Q: The target is a DUF2384 domain-containing protein from Alphaproteobacteria: MKEVAHAALAEPQTPSADKGAVALRAFFNIAKAWNLDEKEQMSLLGLTSRSTLQSWKAGKVSRIDRDKLERISYILGIYKALHILLPVRQIADDWIRQPNTAPIFGGRSALDRMTAGNVGDLQIVRQYLDAERG

The starting nanobody, numbered sequentially like the target, is: QVQLVESGGGLVQPGGSLRLSCAASGFTLPNAFLTWVRQAPGKGPEWIADILFGTSSERDDSTKGRFTISRDNAKNTLYLQMTSLKPEDTALYYCTAEDLRLLLRGGHFEYRGPGTQVTVSS

Computed backbone of the complex, before any changes:
Amino acid sequence: MKEVAHAALAEPQTPSADKGAVALRAFFNIAKAWNLDEKEQMSLLGLTSRSTLQSWKAGKVSRIDRDKLERISYILGIYKALHILLPVRQIADDWIRQPNTAPIFGGRSALDRMTAGNVGDLQIVRQYLDAERG
Amino acid sequence: QVQLVESGGGLVQPGGSLRLSCAASGFTLPNAFLTWVRQAPGKGPEWIADILFGTSSERDDSTKGRFTISRDNAKNTLYLQMTSLKPEDTALYYCTAEDLRLLLRGGHFEYRGPGTQVTVSS
Repeated sequence: MKEVAHAALAEPQTPSADKGAVALRAFFNIAKAWNLDEKEQMSLLGLTSRSTLQSWKAGKVSRIDRDKLERISYILGIYKALHILLPVRQIADDWIRQPNTAPIFGGRSALDRMTAGNVGDLQIVRQYLDAERG
Repeated sequence: QVQLVESGGGLVQPGGSLRLSCAASGFTLPNAFLTWVRQAPGKGPEWIADILFGTSSERDDSTKGRFTISRDNAKNTLYLQMTSLKPEDTALYYCTAEDLRLLLRGGHFEYRGPGTQVTVSS
């Protein structure tokens, strides 16, 4: 069979032992897009150690627990839903800081709720956005 | 089917520049988490730069602002602009594309190109 290229196979690969590192790199891209400060990043991750955050930013990640992966998964879903709902990038990236009168936000921003520290708050924001997508 | 094909590598003198390309087919770049990775002989893979929905990050410690990731959605191509190249940048450079929606289900999947060799030598 003549190979068109030596490119990656079409078939997906199962995750490697470094899925925590991949998840964190994606999170830090979102943190940059949302212009999150260090306290906000730690709150979203459920992380209390600043030194651990700095190590993770430097790519020194061995393994992260399921709580962290779950938080990142909700944050990725929120980020993606926003870019589907709001085609203008800056509007989508600014949304989480905007005051919002929806009952679950009560005039505060989604980020205020997301940084309350509980995974359930991330889930609620994700569910709100999923309902808005239809 | 998904394919990633890198190009633009080669032999270059210290201080030189290269632009690597990663041409994609079978998916559109705006919806994927895209990365550049390098691997030198006898070493583990090292993430160099990534891009998600047009927001990018470049590694600050080993490349010190010398490398910039970008993409051209019309050409479905990811780029890595490399400047002030040093012998320690010698490695196989490849791109990856990942769909992170399935992270918690014990999996995500990754498409990887075969890579393009960059050799920095006098």

A: The structures and binding effects described here may be plausible, but they are computed, not measured.

Q: The first variant makes F53Y and G54D in the binder's CDR2. Phe53 rests against the target's Tyr79 and Lys80, while Gly54 only grazes its Arg89. What happens?

A: The pair is predicted to boost binding, so this becomes the template, the design on which further changes are made. In a shifted pose, Tyr53 meets the target's Tyr79, His83 and Arg89, and Asp54 forms a salt bridge with that arginine. Either the aromatic contacts or the charge pairing could contribute.

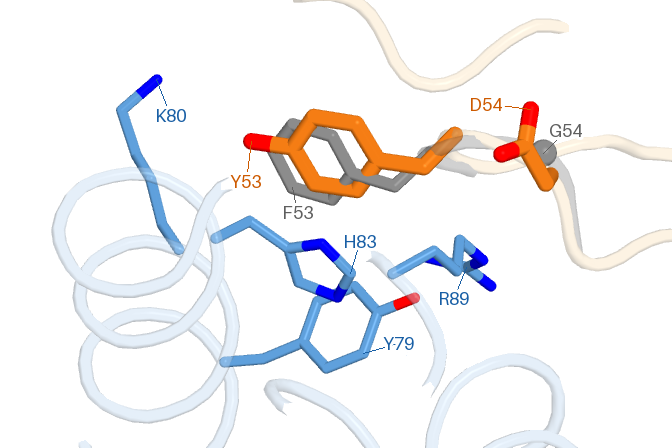
F53Y and G54D, with old side chains gray, new ones orange, and the target's Tyr79, Lys80, His83 and Arg89 blue. The close-ups each come from a single predicted structure, whose polar contacts are dashed; the discussion ignores those that don't recur across predictions.

Q: Binder Thr55, also in CDR2, lies against the target's helical residues Asn29, Lys32 and Ala33. What does T55Y do?

A: Predicted affinity is lower, and the template stays. The variant has no reliable pose, so its contacts are unknown, but a large ring may fit this spot less well than compact threonine.

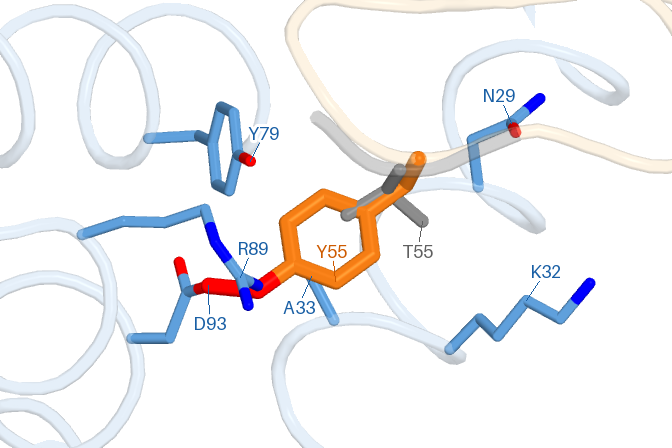
T55Y with target residues including Asn29, Lys32 and Ala33.

Q: What about T55Y together with Y53Q and L103Y? Thr55 has those same neighbors, Tyr53 touches the target's Tyr79, His83 and Arg89, and CDR3's Leu103 touches the target's Lys19, Val22 and Ala23.

A: This set is predicted to diminish binding greatly and is dropped. No dependable pose emerges. Losing the ring at 53 or enlarging 103 may compound the cost of T55Y.

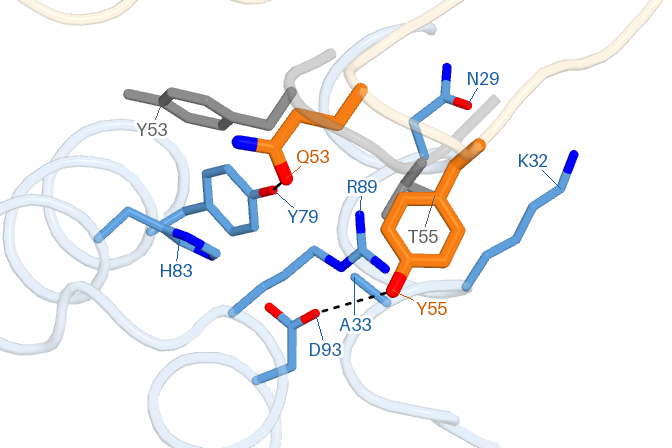
T55Y and Y53Q near the target's Asn29, Lys32, Tyr79, His83 and Arg89.

Q: In CDR1, Phe33 sits on the target's Val22, Arg25 and Ala26. How does F33H fare?

A: It is predicted to be severely damaging, so Phe33 remains. The binder cannot be placed with confidence. Valine, alanine and the arginine's carbon chain make a largely nonpolar patch, which probably suits phenylalanine better than the smaller, more polar histidine.

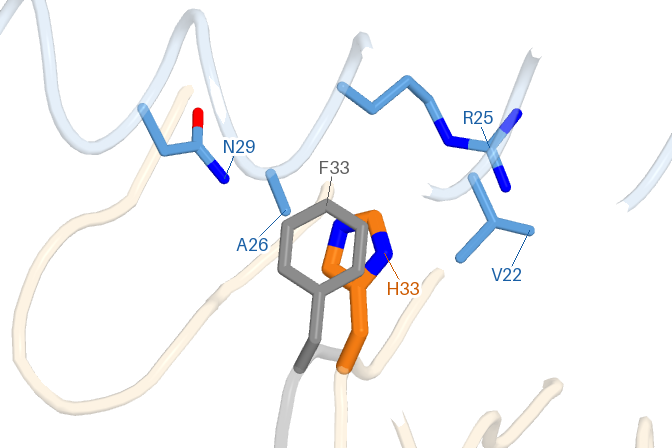
F33H beside the target's Val22, Arg25, Ala26 and Asn29.

Q: T55G removes the side chain that meets the target's Asn29, Lys32 and Ala33. What follows?

A: Predicted affinity is much lower, with no trustworthy pose, and Thr55 is kept. Glycine offers little packing and may loosen the loop. Since tyrosine also loses, the position seems to prefer a side chain of modest size.

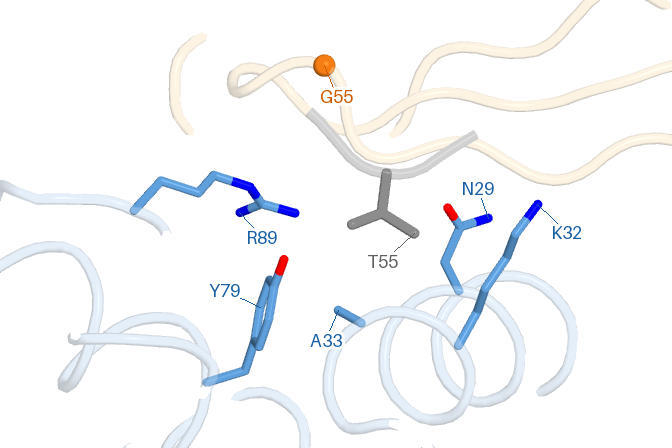
T55G, laid onto the template's pose, near the target's Asn29, Lys32 and Ala33.

Q: Next come F33Y, S57T and L102P. Phe33 covers the target's Val22, Arg25 and Ala26, CDR2's Ser57 brushes the target's Arg25, Asn29 and Lys32, and CDR3's Leu102 has no stable partner. What is the result?

A: The combination is predicted to diminish binding and is set aside. Its pose is uncertain. A hydroxyl on the nonpolar patch or a proline constraining CDR3 could be responsible, but no change is isolated.

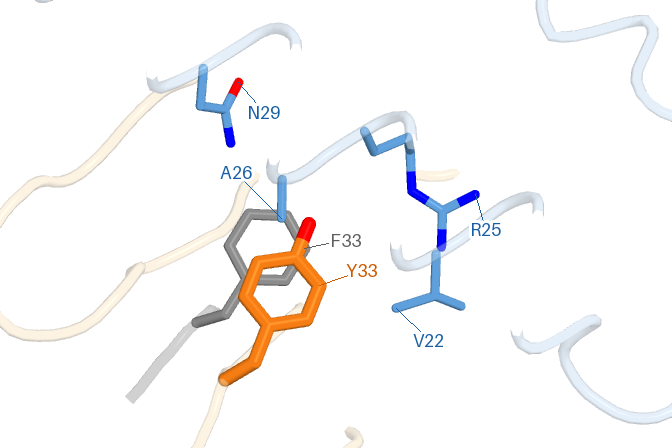
F33Y with the target's Val22, Arg25, Ala26 and Asn29.

Q: And L52V, T55K and R105Y? CDR2's Leu52 contacts the target's Asn29, Ile30 and Tyr79, Thr55 leans on the helix around that asparagine, and CDR3's Arg105 makes no lasting contact.

A: Predicted affinity falls sharply, leaving the template unchanged. There is no convincing pose to inspect. Valine may be too short to fill leucine's place, and lysine would bring positive charge near the target's Lys32.

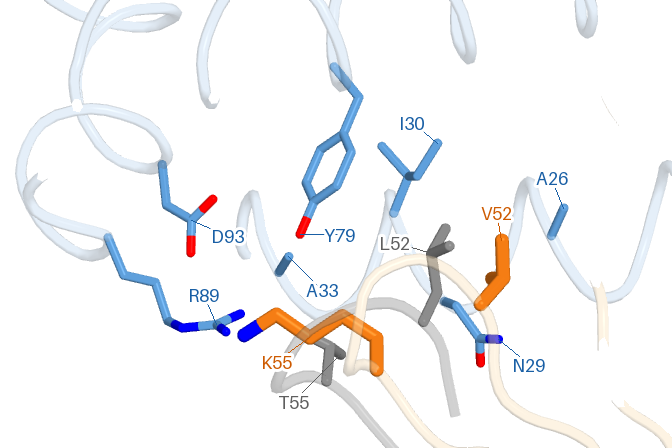
T55K and L52V with target residues including Asn29, Ile30, Ala33 and Tyr79.

Q: Another variant combines D50T, T55Q and G107W. CDR2's Asp50 has a salt bridge to target Arg25 and a hydrogen bond to target Asn29, which Thr55 also touches. CDR3's Gly107 skims target Lys19. How does it do?

A: It is predicted to be very damaging and is discarded. Its placement is unresolved. Losing the salt bridge is a plausible cost, though the larger residues at 55 and 107 may matter too.

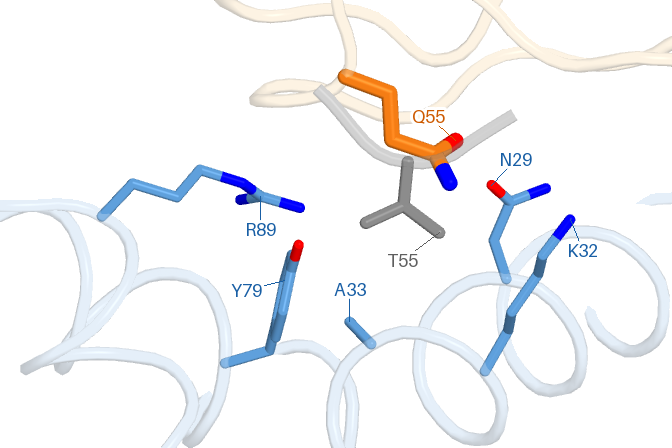
T55Q, overlaid on the template's pose, near the target's Asn29, Lys32 and Ala33.

Q: Asn31 in CDR1 has no consistent contact with the target. What comes of N31D?

A: It is predicted to be advantageous and joins the template. The pose adjusts, and Asp31 lightly touches target Lys80. Binder Leu100 gains contact with target Tyr79, and binder Leu104 with target Ala23, while a close approach of like charges between binder Arg101 and Lys80 disappears. The acid may help by offsetting local positive charge and letting CDR3 settle.

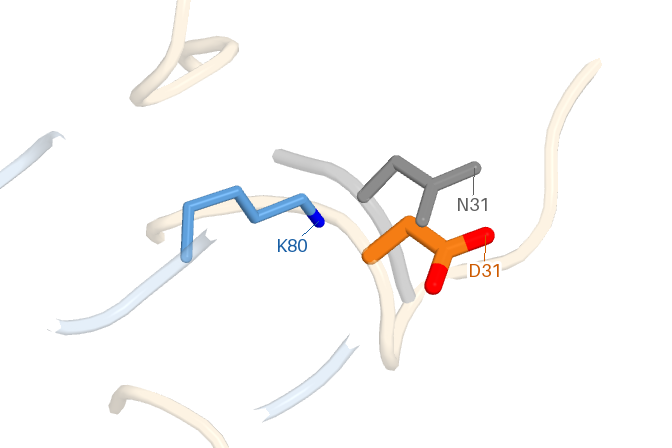
N31D beside the target's Lys80.

Q: Glu58 in CDR2 also lacks a regular partner on the target. What about E58Y?

A: Predicted affinity is lower, so Glu58 stays. Tyr58 finds no partner either, but the pose moves. Binder Leu100, Arg101 and Leu103 lose their packing with target Tyr79, Lys80 and Val22, respectively. That may outweigh gains such as a salt bridge from binder Asp31 to Lys80, although the contacts do not explain why the binder moves.

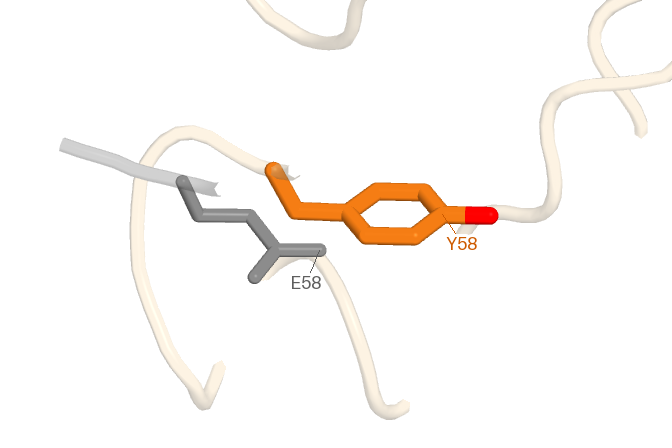
E58Y, with no target residue close enough to draw.

Q: Leu104 in CDR3 nestles among the target's Lys19, Ala23, Leu69, Ile72 and Ser73. What is the effect of L104M?

A: It is predicted to diminish binding and is not kept. In a shifted pose, Met104 touches the target's Leu76 and Gly77 and makes a backbone hydrogen bond to its Ser73. Binder Leu100 leaves target Tyr79, and the charge of binder Arg101 again nears target Lys80. Branched leucine seems to bridge the two helices better than flexible methionine.

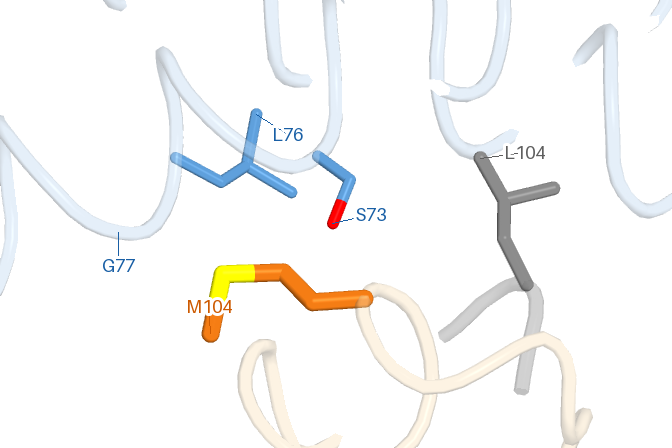
L104M, with the old binder laid onto the new pose, by the target's Ser73, Leu76 and Gly77.

Q: What of S57V, H108R and F109P? Ser57 just reaches the target's Asn29 and Lys32. In CDR3, His108 rests on target Lys19, and Phe109 has no firm contact.

A: Predicted affinity is higher, and all three enter the template. With some movement of the binder, Val57 packs against target Asn29, Arg108 has no steady partner, and Pro109 grazes target Leu9. Better packing by valine or stiffening by proline could help, but the credit cannot be divided.

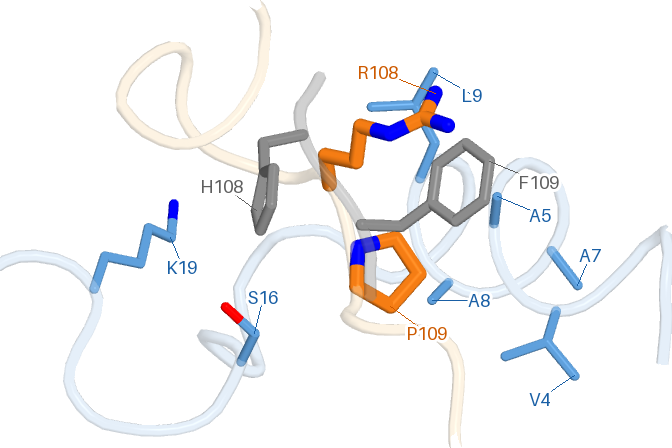
F109P and H108R with target residues including Leu9, Ser16 and Lys19.

Q: L100I, G107R and P109H all fall in CDR3. Leu100 lies on the target's Leu76 and Tyr79, Gly107 has no stable contact, and Pro109 brushes target Leu9. What is predicted?

A: Together they are predicted to be damaging, and the template holds. Ile100 touches the target's Ala26 and Leu76 but not its Tyr79, while Arg107 and His109 engage nothing consistently. Binder Leu103 and Leu104 find other contacts but both lose target Ala23, suggesting a less well seated loop.

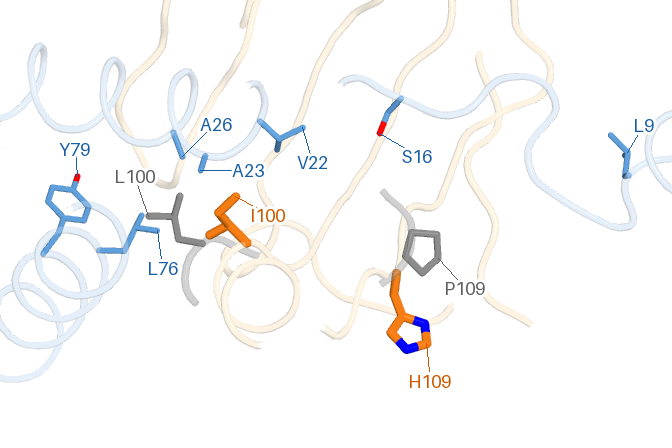
L100I and P109H with target residues including Leu9, Ala26, Leu76 and Tyr79.

Q: How about F33Y, L100T and Y111S? Phe33 now contacts the target's Val22, Arg25, Ala26 and Asn29, Leu100 contacts its Leu76 and Tyr79, and CDR3's Tyr111 has no lasting partner.

A: Predicted affinity is far lower, so none is adopted. Tyr33 retains only target Val22 and Ala26, and Thr100 only target Leu76. Some contacts appear elsewhere, but binder Asp50 and Asp54 lose their salt bridges to target Arg25 and Arg89. Adding polarity at two hydrophobic positions may unseat the binder.

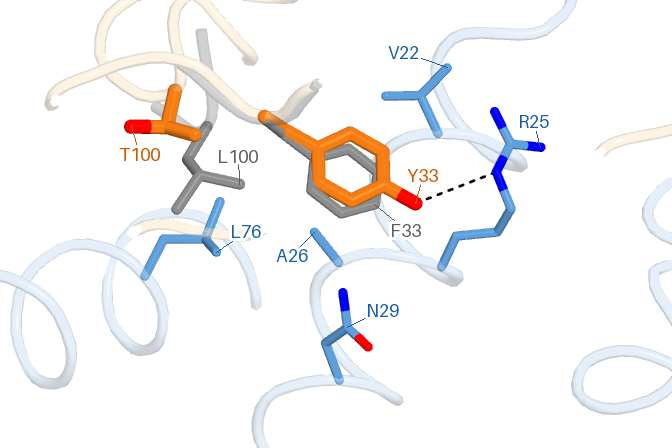
F33Y and L100T, with the old binder on the new pose, near the target's Val22, Ala26 and Leu76.

Q: Consider L52Y, L100W and E110Y. Leu52 meets the target's Ile30 and Tyr79, Leu100 meets its Leu76 and Tyr79, and CDR3's Glu110 skims target Ser16. What happens?

A: The trio is predicted to diminish binding severely and is left behind. No credible pose results. Both leucines adjoin the same target tyrosine, so two bulky rings may overcrowd that area.

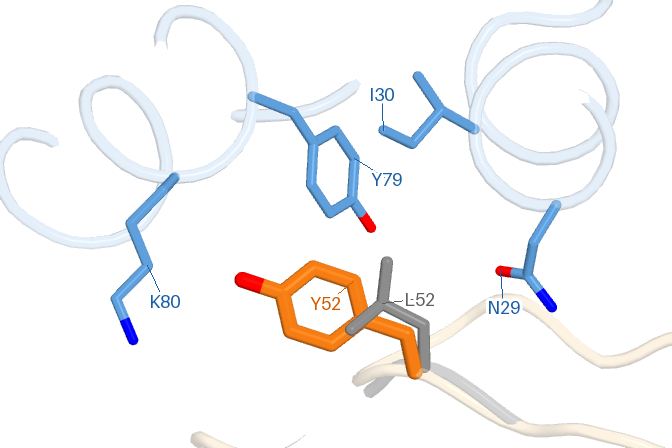
L52Y, placed on the template's pose, with the target's Asn29, Ile30, Tyr79 and Lys80.

Q: And D54P, S56G and L103K? Asp54 pairs with target Arg89, Ser56 makes a backbone hydrogen bond to target Lys32, and Leu103 lies against the target's Val22, Ala23 and Leu76.

A: These are predicted to be highly damaging and are not carried forward. The binder takes a different pose, with Pro54 and Gly56 disengaged. Lys103 hydrogen bonds to the backbone of target Leu85 and touches target Leu86. A charge probably suits leucine's nonpolar site poorly, and the CDR2 changes may also distort that loop.

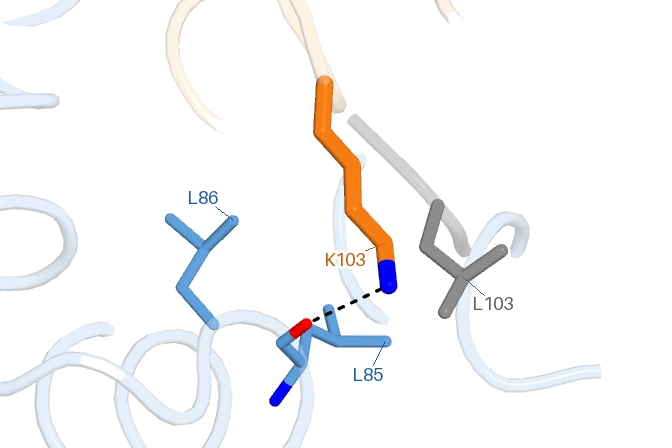
L103K, with the old binder superimposed on the new pose, beside the target's Leu85 and Leu86.

Q: Y53F restores the starting residue where Tyr53 contacts the target's Tyr79, His83 and Arg89. How does it compare?

A: Predicted affinity is lower, and Tyr53 stays. The pose shifts, yet Phe53 touches the same residues, so the contacts do not explain the difference. Tyrosine's hydroxyl may suit the polar histidine and arginine nearby.

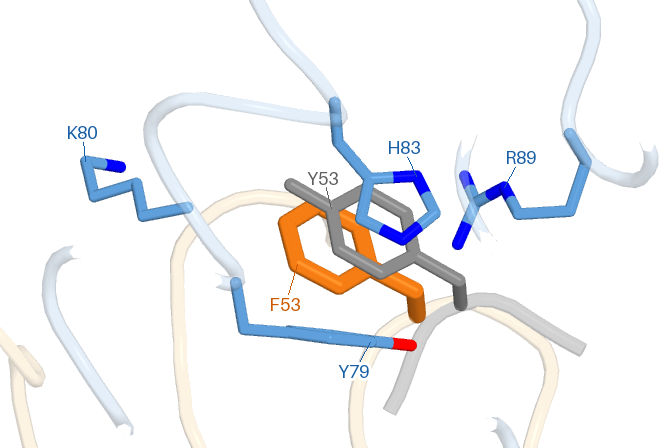
Y53F among the target's Tyr79, Lys80, His83 and Arg89.

Q: What do Y53T and D54Q do, given that Tyr53 has those same contacts and Asp54 forms the salt bridge to target Arg89?

A: They are predicted to diminish binding greatly, so the template stands. Thr53 contacts the target's Asn29, Ile30 and Tyr79, Gln54 makes a hydrogen bond to its Arg89, and binder Arg101 loses target Lys80. Giving up both the ring and the charge pair probably weakens this side of the interface.

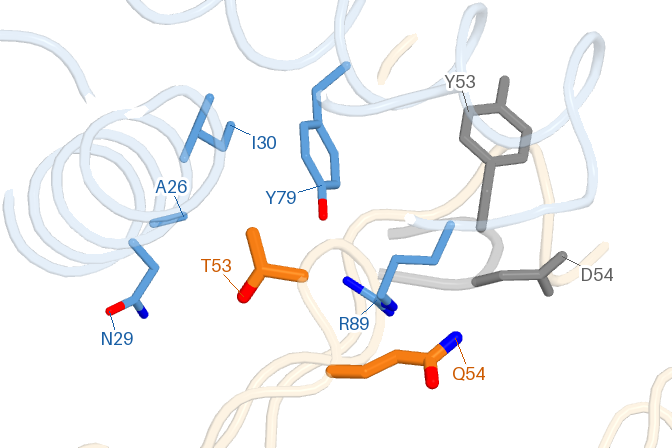
Y53T and D54Q, with the old binder on the new pose, near the target's Asn29, Ile30, Tyr79 and Arg89.

Q: Which design is best overall?

A: The template carrying N31D, F53Y, G54D, S57V, H108R and F109P. Its predicted affinity is much higher than the starting design's, and its interface is modelled with confidence. Its sequence is: QVQLVESGGGLVQPGGSLRLSCAASGFTLPDAFLTWVRQAPGKGPEWIADILYDTSVERDDSTKGRFTISRDNAKNTLYLQMTSLKPEDTALYYCTAEDLRLLLRGGRPEYRGPGTQVTVSS

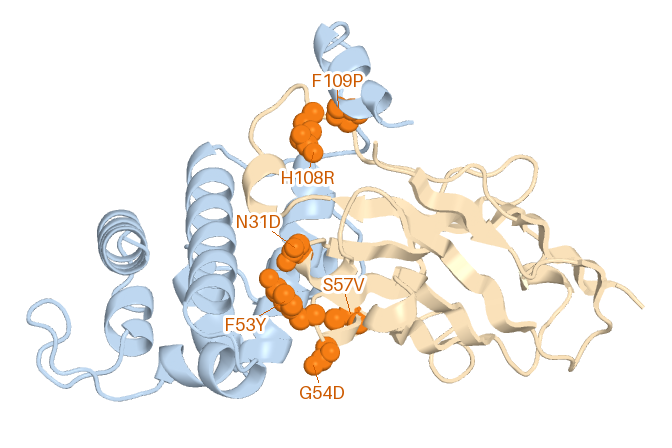
The final complex, with the target pale blue, the binder pale orange and side chains that differ from the start as orange spheres.

Q: What does this target want from a binder?

A: The predictions favor hydrophobic side chains against its helices: phenylalanine at binder position 33, over target Val22 and Ala26, and leucines at 52, 100, 103 and 104, covering target Ala23, Ile30, Ile72, Leu76 and Tyr79. They also favor tyrosine at 53, compact threonine at 55, and aspartates at 31, 50 and 54 facing target Lys80, Arg25 and Arg89, respectively. Single changes support the choices at 31, 33, 53, 55 and 104, while the rest are inferred from contacts and combined changes.

The predictions argue against adding polarity or bulk to the hydrophobic positions, removing the acids that pair with arginines, or putting glycine or a large residue at 55. Even conservative changes, such as L104M and Y53F, lower predicted affinity.